Designing a Nanobody Against a DUF6189 Family Protein from Actinomadura

The target was a DUF6189 family protein from the bacterium Actinomadura, and the chain shown here may be only one domain of it. The binder was a nanobody, a single antibody domain that reaches its target mainly through three loops, CDR1, CDR2 and CDR3. Every structure and every outcome below was computed; no binding was measured, so whether any of these designs really binds is unknown.

Target sequence: MRVEHRELARAIRCLPERFTDRLPDRALQRISIAASGGQWQQVLDDLIGSLHAHNQPVTAEERDQLRAALEALSLPTGPLHDLDMRH

Starting binder sequence: QVQLVESGGGVVQAGGSLRLSCAASGSFSRIFFMAWYRQAPGNVRRLVAAILVPFNEINYEDSVRGRFTISRDNAENTVSLQMNSLKPEDTAIYYCNVLGKDARTGRKEESWGQGTQVTVSS

Predicted complex (target, then binder):
Amino acid sequence: MRVEHRELARAIRCLPERFTDRLPDRALQRISIAASGGQWQQVLDDLIGSLHAHNQPVTAEERDQLRAALEALSLPTGPLHDLDMRH
Amino acid sequence: QVQLVESGGGVVQAGGSLRLSCAASGSFSRIFFMAWYRQAPGNVRRLVAAILVPFNEINYEDSVRGRFTISRDNAENTVSLQMNSLKPEDTAIYYCNVLGKDARTGRKEESWGQGTQVTVSS
Repeated sequence: MRVEHRELARAIRCLPERFTDRLPDRALQRISIAASGGQWQQVLDDLIGSLHAHNQPVTAEERDQLRAALEALSLPTGPLHDLDMRH
Repeated sequence: QVQLVESGGGVVQAGGSLRLSCAASGSFSRIFFMAWYRQAPGNVRRLVAAILVPFNEINYEDSVRGRFTISRDNAENTVSLQMNSLKPEDTAIYYCNVLGKDARTGRKEESWGQGTQVTVSS
């Protein structure tokens, strides 16, 4: 993980846990495997893609956290454009 | 280029208080991390307090928990450190640090202040 600060890296590593109730077990297993391998781009891609594929809307705060994780890892934020929003 | 300006350092007796402030003179489109570090003579720079802005999380070094409070003024992109019950071992140069996305370039940028001296006498 290419993040300048240990504290920020920890917060990014914990981010998928906030969405566990919204995803099927198969998606959670894929994300867990990628996280165990340190593949954080794959973790975020699978998380966002699964939220989209299963029509799971996110709050503005959640979208901002996903965006911050992508930006802190210097990854594109395009996948967020497809997510539905809720209040 | 974002510049950070620290203020509020000085000399104070043990048990006293100081408030440090750090203001950004440039533009971040997003801020990820705002922090205070300190460096005592002969030691490495160490984290004192941090705000993980997108996560609404605050972290403190154990030795300052309960005595120091980090805060952010959202309107002015100013981070402050309220230091109460100061001890001689708090003597150090205190540095402001911000990590964010530069509004002009869109790239991740880390900035540091010049440092402000805090001296706590017995």

Binder residues are numbered straight along the chain shown, not by an antibody numbering scheme.

The site on the target was built mostly from helical residues. One group ran from Glu7 to Leu15 and included Leu8, Arg10, Ala11 and Ile12. The other ran from Glu61 to Ala72 and included Asp64, Gln65, Arg67, Ala68, Ala69 and Glu71. Loop residues Arg2, Glu4, His5 and Ser74 completed it. The surface therefore offered small greasy patches of alanine and leucine, set among acids (Glu4, Glu61, Asp64, Glu71) and two bases (Arg10 and Arg67).

In the starting model, the binder's CDR1 placed Arg30 in a salt bridge with target Glu71, though close to the like charge of target Arg67. Phe32 packed on Ala68 and Glu71, and Phe33 on His5. In CDR2, Phe55 lay against Leu8, Ala11 and Gln65, while Glu57 paired with Arg10. In CDR3, Leu99 covered Glu4 and His5, Lys101 paired with Glu71, and Lys108 paired with Glu4. Framework residues Tyr37 and Leu47 added contacts to His5 and Glu7. Each mutant below was compared with the parent sequence, meaning the best design up to that point.

The first mutant changed CDR2 at Pro54 to His. The model suggested that this replacement left affinity for the target far higher than before. In the parent, the backbone at Pro54 hydrogen-bonded to target Gln65 and the side chain packed on Ala68. His54 gave up that backbone bond but kept Ala68, and it added both packing and a hydrogen bond to Asp64. Nearby, the binder's Arg30 gained a salt bridge with Asp64 and Phe55 gained contact with Ala68, while Leu99 lost its contact with His5. A likely reason is that a polar ring suits the acidic Asp64 better than proline, which has no polar side-chain group to offer. His54 was carried forward into the parent.

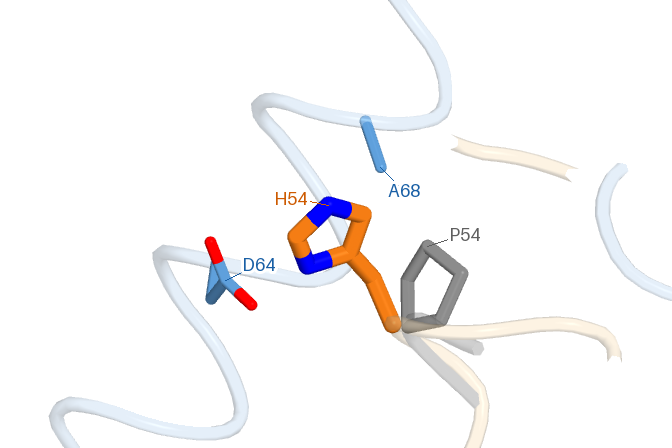
Pro54 to His, with the old side chain in gray, the new one in orange, and target residues Asp64 and Ala68 in blue. Only one of the repeated predictions is pictured each time, with dashes for its possible hydrogen bonds; the text goes by what most predictions agree on, which may be fewer bonds.

The next mutant turned to CDR1, with Phe32 to Leu. Once this variant was adopted, the binder was predicted to bind the target far more loosely. Phe32 in the parent packed on target Ala68, Glu71 and Ala72. For the leucine mutant the model could not settle on a reliable placement, so there were no new contacts to compare. Leucine is smaller than phenylalanine and lacks its ring, but it is still greasy, and the contacts alone do not explain so large a drop. Phe32 stayed.

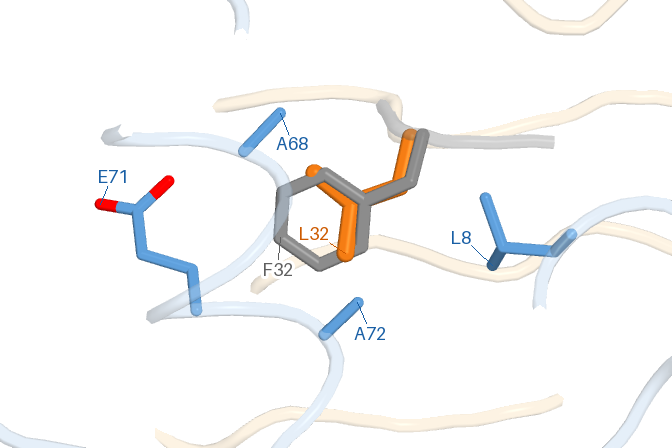
Phe32 to Leu, laid onto the earlier design's pose, with target residues Leu8, Ala68, Glu71 and Ala72.

Also in CDR1, another mutant carried Arg30 to Leu. Judged against the parent sequence, this variant's predicted hold on the target was far looser. Arg30 had formed salt bridges with two target acids, Asp64 and Glu71, and packed on Glu71 and Arg67, despite sharing a charge with Arg67. Leu30 kept only packing on Glu71. The replacement did remove a like charge near Arg67, and the binder's Lys101 also no longer sat close to that residue, yet neither change made up the loss. The probable cause is that an uncharged side chain cannot answer two acids. Arg30 stayed.

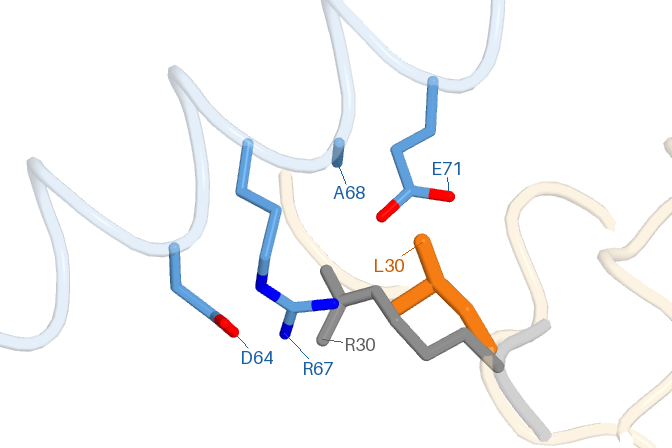
Arg30 to Leu, with target residues Asp64, Arg67, Ala68 and Glu71.

Attention then moved to the aromatic residue in CDR2, with Phe55 to Tyr. One would expect this variant, compared with the parent sequence, to bind the target far more weakly, according to the model. Phe55 packed on target Leu8, Ala11, Gln65 and Ala68, a mostly greasy surface. With tyrosine, no dependable arrangement of the complex emerged, so its contacts could not be read. The two side chains differ only by a hydroxyl group, and one plausible inference is that this added polar group was poorly suited to such greasy surroundings. Phe55 stayed.

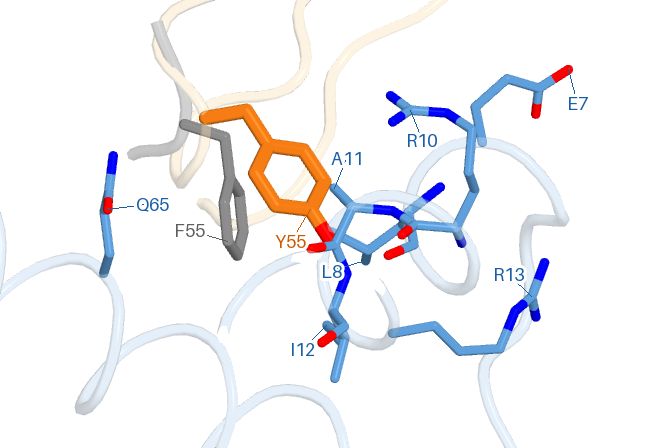
Phe55 to Tyr, laid onto the earlier design's pose, with target residues Glu7, Leu8, Arg10, Ala11, Ile12, Arg13 and Gln65.

The following mutant replaced the second CDR1 aromatic, Phe33 to Lys. By the model's estimate, this replacement rendered the binder far less sticky toward the target. Phe33 had packed on target His5. The lysine mutant was not placed with any certainty, leaving no trustworthy contacts to describe. Lysine swaps a flat, greasy ring for a flexible, positively charged chain, which probably made a poor partner for His5. Phe33 stayed.

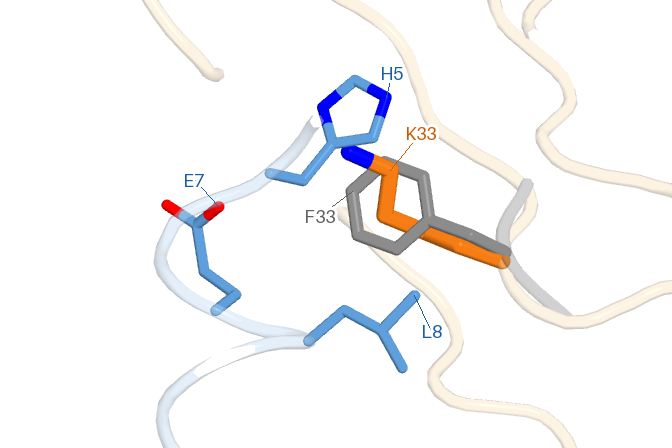
Phe33 to Lys, laid onto the earlier design's pose, with target residues His5, Glu7 and Leu8.

Position 30 was then revisited with Arg30 to His. The model suggested that this replacement left affinity for the target far lower than before. The parent's two salt bridges, to Asp64 and Glu71, both vanished, and His30 made only slight contact with Glu71. The disturbance spread: the binder's His54 lost its hydrogen bond to Asp64, and Lys101 moved out of the neighborhood of Arg67. Histidine is shorter than arginine and often uncharged, so it was probably a weak substitute between two acids. That reading also fits the leucine mutant at this position. Arg30 stayed.

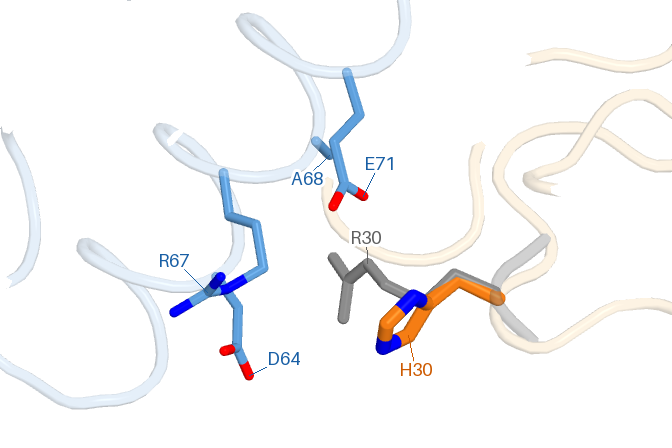
Arg30 to His, with target residues Asp64, Arg67, Ala68 and Glu71.

In CDR3, a mutant carried Lys108 to Val. Once this variant was adopted, the binder was predicted to bind the target far more loosely. In the parent, Lys108 formed a salt bridge with target Glu4, packed on Glu4 and Ala72, and hydrogen-bonded through its side chain to the backbone of Ala72. The valine mutant gave no pose that could be trusted. Valine has neither a charge for Glu4 nor a polar group for the Ala72 backbone, which likely accounts for much of the fall. Lys108 stayed.

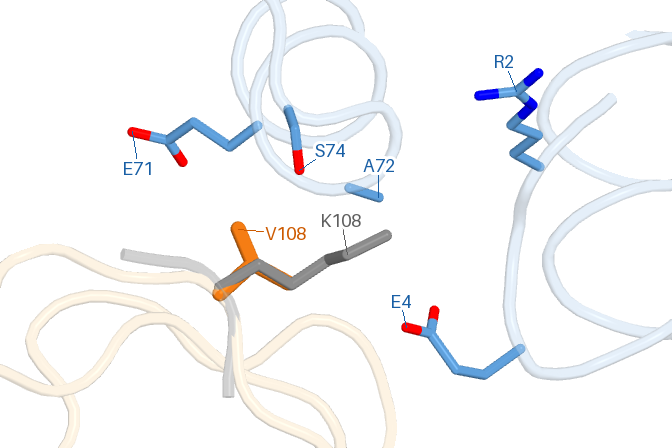
Lys108 to Val, laid onto the earlier design's pose, with target residues Arg2, Glu4, Glu71, Ala72 and Ser74.

Back in CDR2, the next replacement was Glu57 to Tyr. Judged against the parent sequence, this variant's predicted hold on the target was far looser. Glu57 had formed a salt bridge with target Arg10. The tyrosine mutant could not be modelled in a settled position, so its new surroundings remain unknown. Tyrosine is bulkier and carries no negative charge to set against Arg10, and either difference could have mattered. Glu57 stayed.

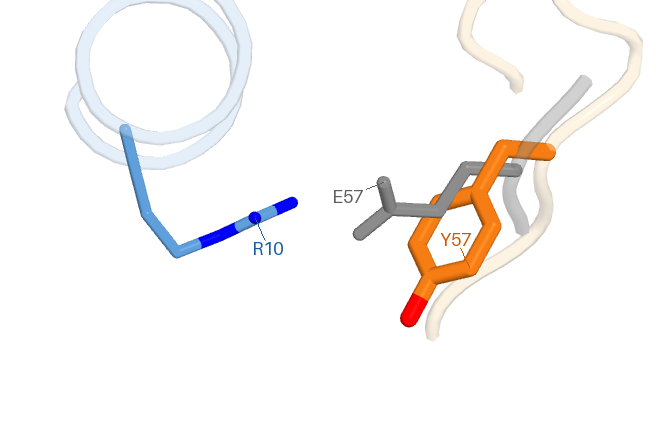
Glu57 to Tyr, laid onto the earlier design's pose, with target residue Arg10.

A further CDR3 mutant changed Lys101 to Leu. One would expect this variant, compared with the parent sequence, to bind the target more tightly, on the model's reckoning. Lys101 had a salt bridge with target Glu71, but it also sat near the like charge of Arg67. Leu101 lost the salt bridge and packed on Glu71 instead. The gain may reflect relief from the repulsion near Arg67, while the binder's Arg30 was still there to answer Glu71. Leu101 was carried forward, joining His54 in the parent.

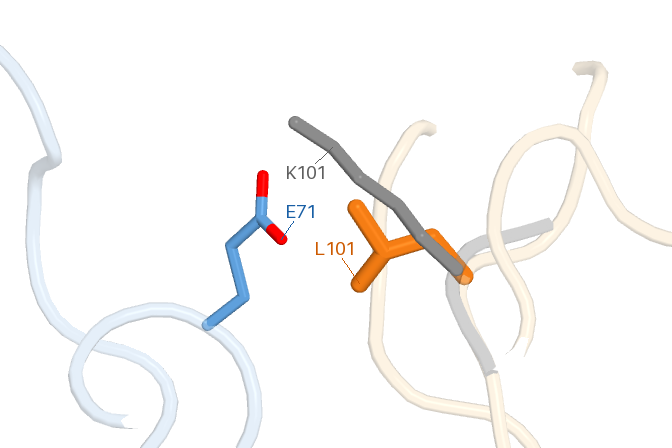
Lys101 to Leu, with target residue Glu71.

Nearby in the same loop, Leu99 was changed to Asn. By the model's estimate, this replacement rendered the binder far less sticky toward the target. Leu99 had packed on target Glu4. Asn99 lost that packing and formed a hydrogen bond to His5, while the binder's Phe32 shifted its contact from Ala68 to Leu8. The new bond evidently did not compensate, perhaps because a small polar side chain gives up the greasy cover that leucine supplied. Leu99 stayed.

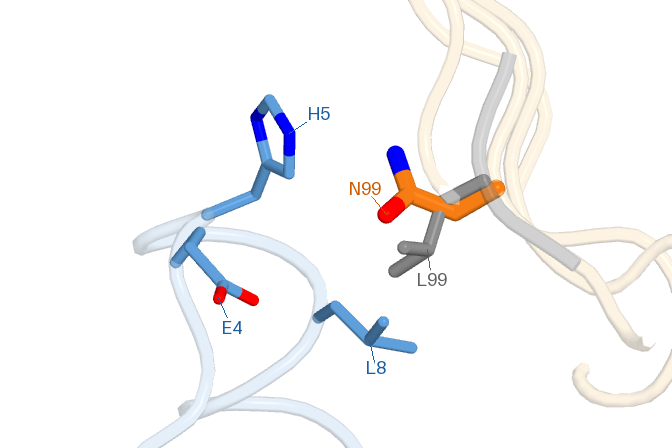
Leu99 to Asn, with target residues Glu4, His5 and Leu8.

The next mutant made a subtle change in CDR2, Leu52 to Ile. The model suggested that this replacement left affinity for the target about where it was. Leu52 packed on target Glu7; Ile52 kept that contact and added Leu8. Around it, the binder's Phe55 exchanged contacts with Leu8 and Ala68 for contacts with Ile12 and Leu15, and the backbone at His54 gained a hydrogen bond to Gln65. Isoleucine is as greasy as leucine and similar in size, which fits the small effect. With no clear advantage, it was not carried forward.

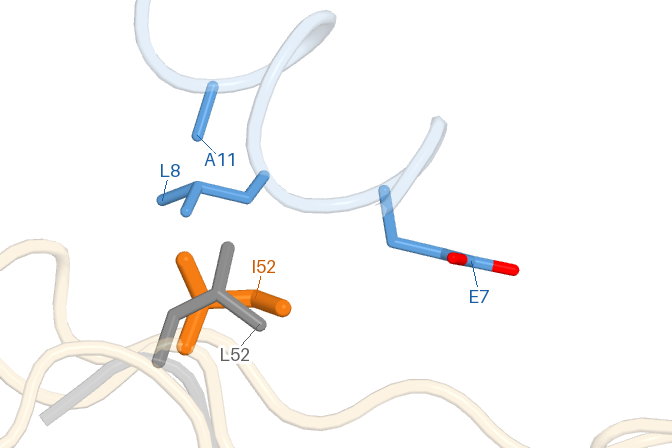
Leu52 to Ile, with target residues Glu7, Leu8 and Ala11.

Position 32 came up again, this time with Phe32 to Pro. Once this variant was adopted, the binder was predicted to bind the target far more loosely. The parent's Phe32 packed on Ala68, Glu71 and Ala72, whereas Pro32 held no lasting contact with the target. The binder's Arg30 gained a side-chain hydrogen bond to the backbone of Asp64, but Leu99 lost its packing on Glu4. Proline is smaller than phenylalanine and has no aromatic ring, so the lost packing is the likeliest reason. Phe32 stayed.

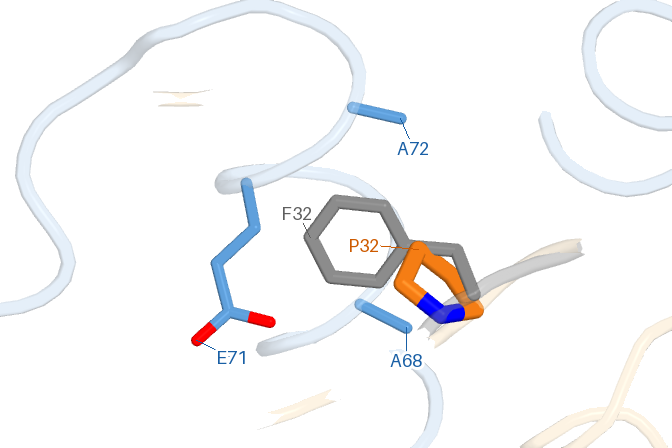
Phe32 to Pro, with target residues Ala68, Glu71 and Ala72.

Phe32 to Leu was then repeated, now in a parent that carried Leu101 in place of Lys101. Judged against that parent sequence, this variant's predicted hold on the target was firmer. Leu32 packed on Ala68, Glu71 and Ala72, the same three residues that Phe32 had touched. Leucine can evidently cover this patch in the model, but the unchanged contacts do not show why it should do better than phenylalanine. Nor do they explain why the same replacement fared so badly earlier. The sequence difference between the two parents was residue 101, so the setting may matter, though the model's own uncertainty could also contribute. Leu32 was carried forward, alongside His54 and Leu101.

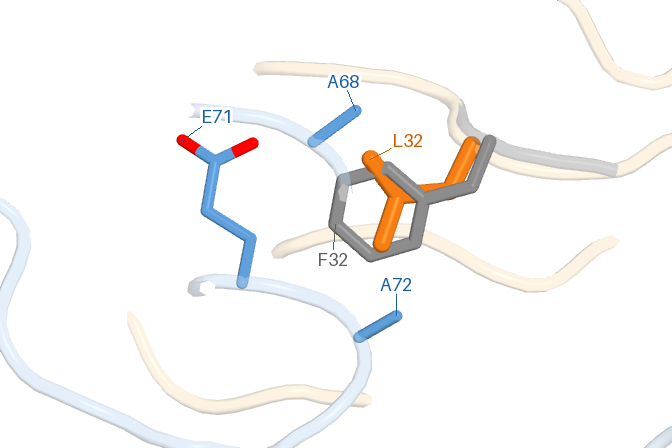
Phe32 to Leu in the parent carrying Leu101, with target residues Ala68, Glu71 and Ala72.

The neighboring residue was tested next, with Phe33 to Tyr. One would expect this variant, compared with the parent sequence, to bind the target about as tightly, by the model's account. Both Phe33 and Tyr33 packed on target His5. Tyrosine keeps the aromatic ring, which lysine had lacked, and that probably explains why it was tolerated here. The parent kept Phe33.

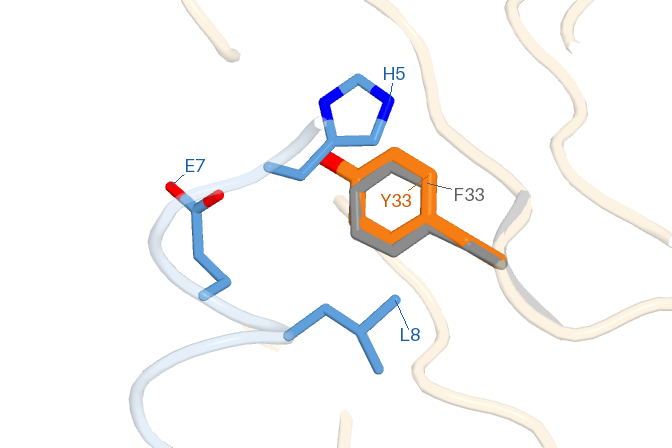
Phe33 to Tyr, with target residues His5, Glu7 and Leu8.

In CDR2, another mutant changed Asn56 to Tyr. By the model's estimate, this replacement rendered the binder neither clearly more nor less sticky toward the target. Asn56 had a hydrogen bond to target Glu61. Tyr56 lost it, but packed on Glu61, Asp64 and Gln65 and formed a hydrogen bond to Asp64. The larger side chain touched more of the target without a predicted benefit, and the contacts do not say why. Asn56 stayed.

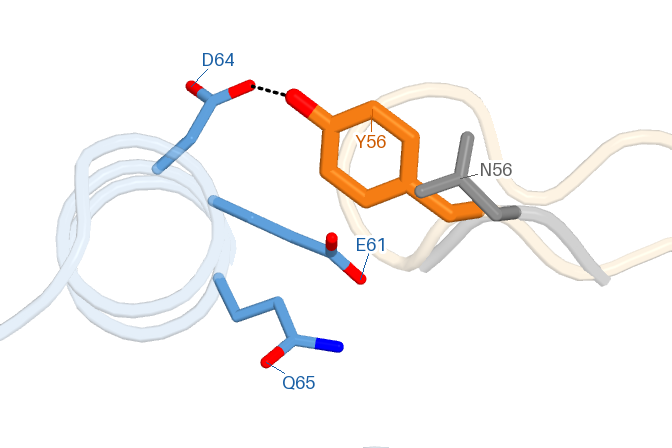
Asn56 to Tyr, with target residues Glu61, Asp64 and Gln65.

Position 52 was tried once more, with Leu52 to Val. The model suggested that this replacement left affinity for the target about where it was. Val52 kept the packing on Glu7 and added Leu8, while the binder's Phe55 gave up Leu8 and Ala69 and picked up Leu15. As with isoleucine, a greasy side chain was preserved, which is probably why little changed. Leu52 stayed.

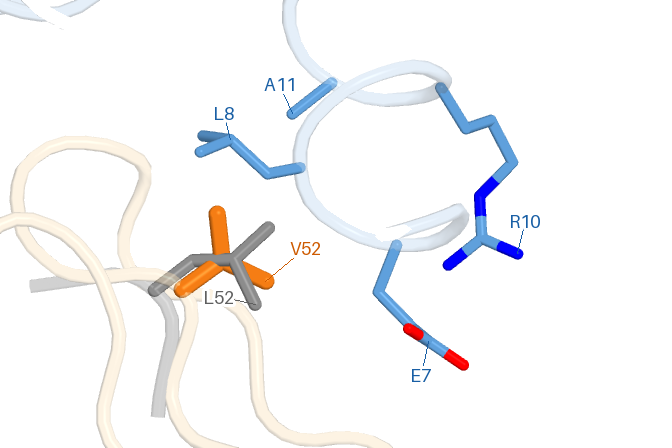
Leu52 to Val, with target residues Glu7, Leu8, Arg10 and Ala11.

A CDR3 mutant then carried Ala103 to Pro. Once this variant was adopted, the binder was predicted to bind the target about as before. Neither Ala103 nor Pro103 kept any lasting contact with the target, so a small effect is unsurprising. Ala103 stayed.

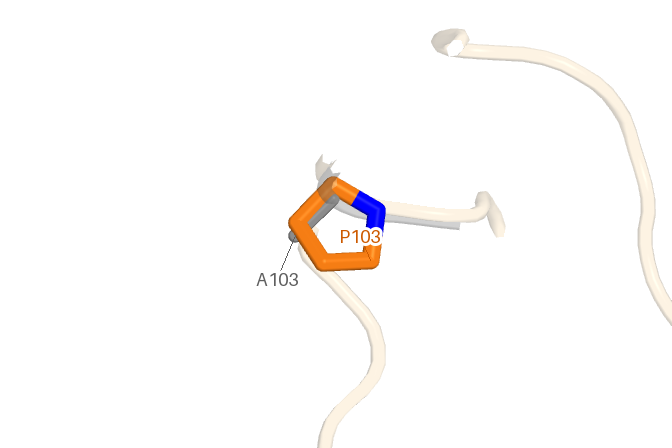
Ala103 to Pro, where no target residue lies close enough to be drawn.

The last mutant changed Glu57 to Asp. Judged against the parent sequence, this variant's predicted hold on the target was neither clearly firmer nor looser. Asp57 is one carbon shorter than glutamate, and it lost the salt bridge with target Arg10 without gaining a lasting contact. The direct pairing was therefore not essential in the model. Retaining a negative charge near Arg10 may have been enough, which would also fit the poor showing of uncharged tyrosine. Glu57 stayed.

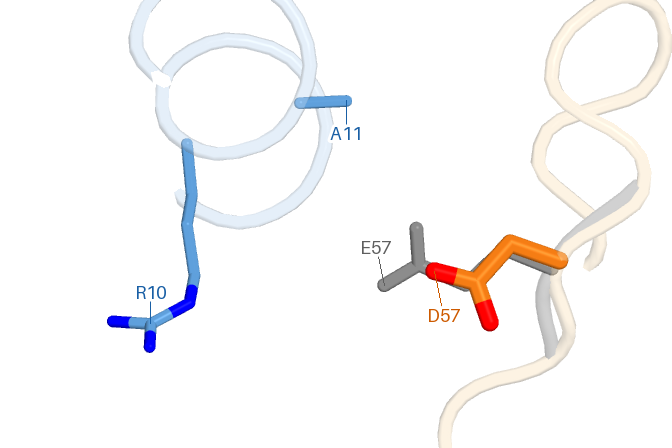
Glu57 to Asp, with target residues Arg10 and Ala11.

The best design overall was therefore the parent carrying Pro54 to His, Lys101 to Leu and Phe32 to Leu. It was predicted to bind far more tightly than the starting sequence, and the model placed its interface with confidence.

Final binder sequence: QVQLVESGGGVVQAGGSLRLSCAASGSFSRILFMAWYRQAPGNVRRLVAAILVHFNEINYEDSVRGRFTISRDNAENTVSLQMNSLKPEDTAIYYCNVLGLDARTGRKEESWGQGTQVTVSS

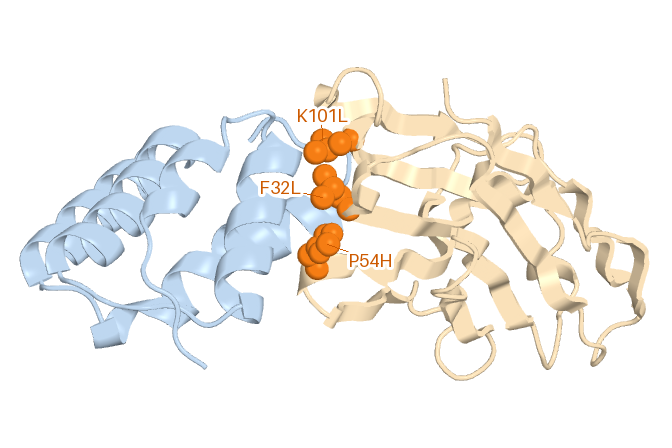
The whole final complex, with the target in pale blue, the binder in pale orange, and the side chains that differ from the start, His54, Leu101 and Leu32, as orange spheres.

Taken together, the predictions favor a binder that meets this target's acids with well-placed polar or positive groups and covers its small greasy patches with side chains of matching character. Arg30 is the clearest charged position: it answers Asp64 and Glu71, and both leucine and histidine there were predicted to be far worse. Lys108 appears to do similar work at Glu4 and the backbone of Ala72, and valine could not replace it. At position 54, histidine beside Asp64 was strongly favored over proline.

More positive charge is not always better, however. Near Arg67, the predictions favored leucine over lysine at position 101, even at the cost of a salt bridge. Position 57, facing Arg10, favored an acid: glutamate and aspartate scored alike, while tyrosine fared far worse.

Among the greasy contacts, Phe55 seems demanding, since even tyrosine was strongly disfavored. Position 33 accepted either phenylalanine or tyrosine against His5, but not lysine. Leu99 was favored over asparagine, and position 52 accepted leucine, isoleucine or valine. Position 32 calls for more caution: leucine was favored beside Leu101 but not in the earlier parent with Lys101, and proline was strongly disfavored. Positions 56 and 103 showed no clear preference between the residues tried. For a new binder to this site, the predictions favor keeping the Arg30, Phe55, Leu99 and Lys108 contacts, and avoiding both uncharged replacements opposite the paired acids and extra positive charge beside Arg67.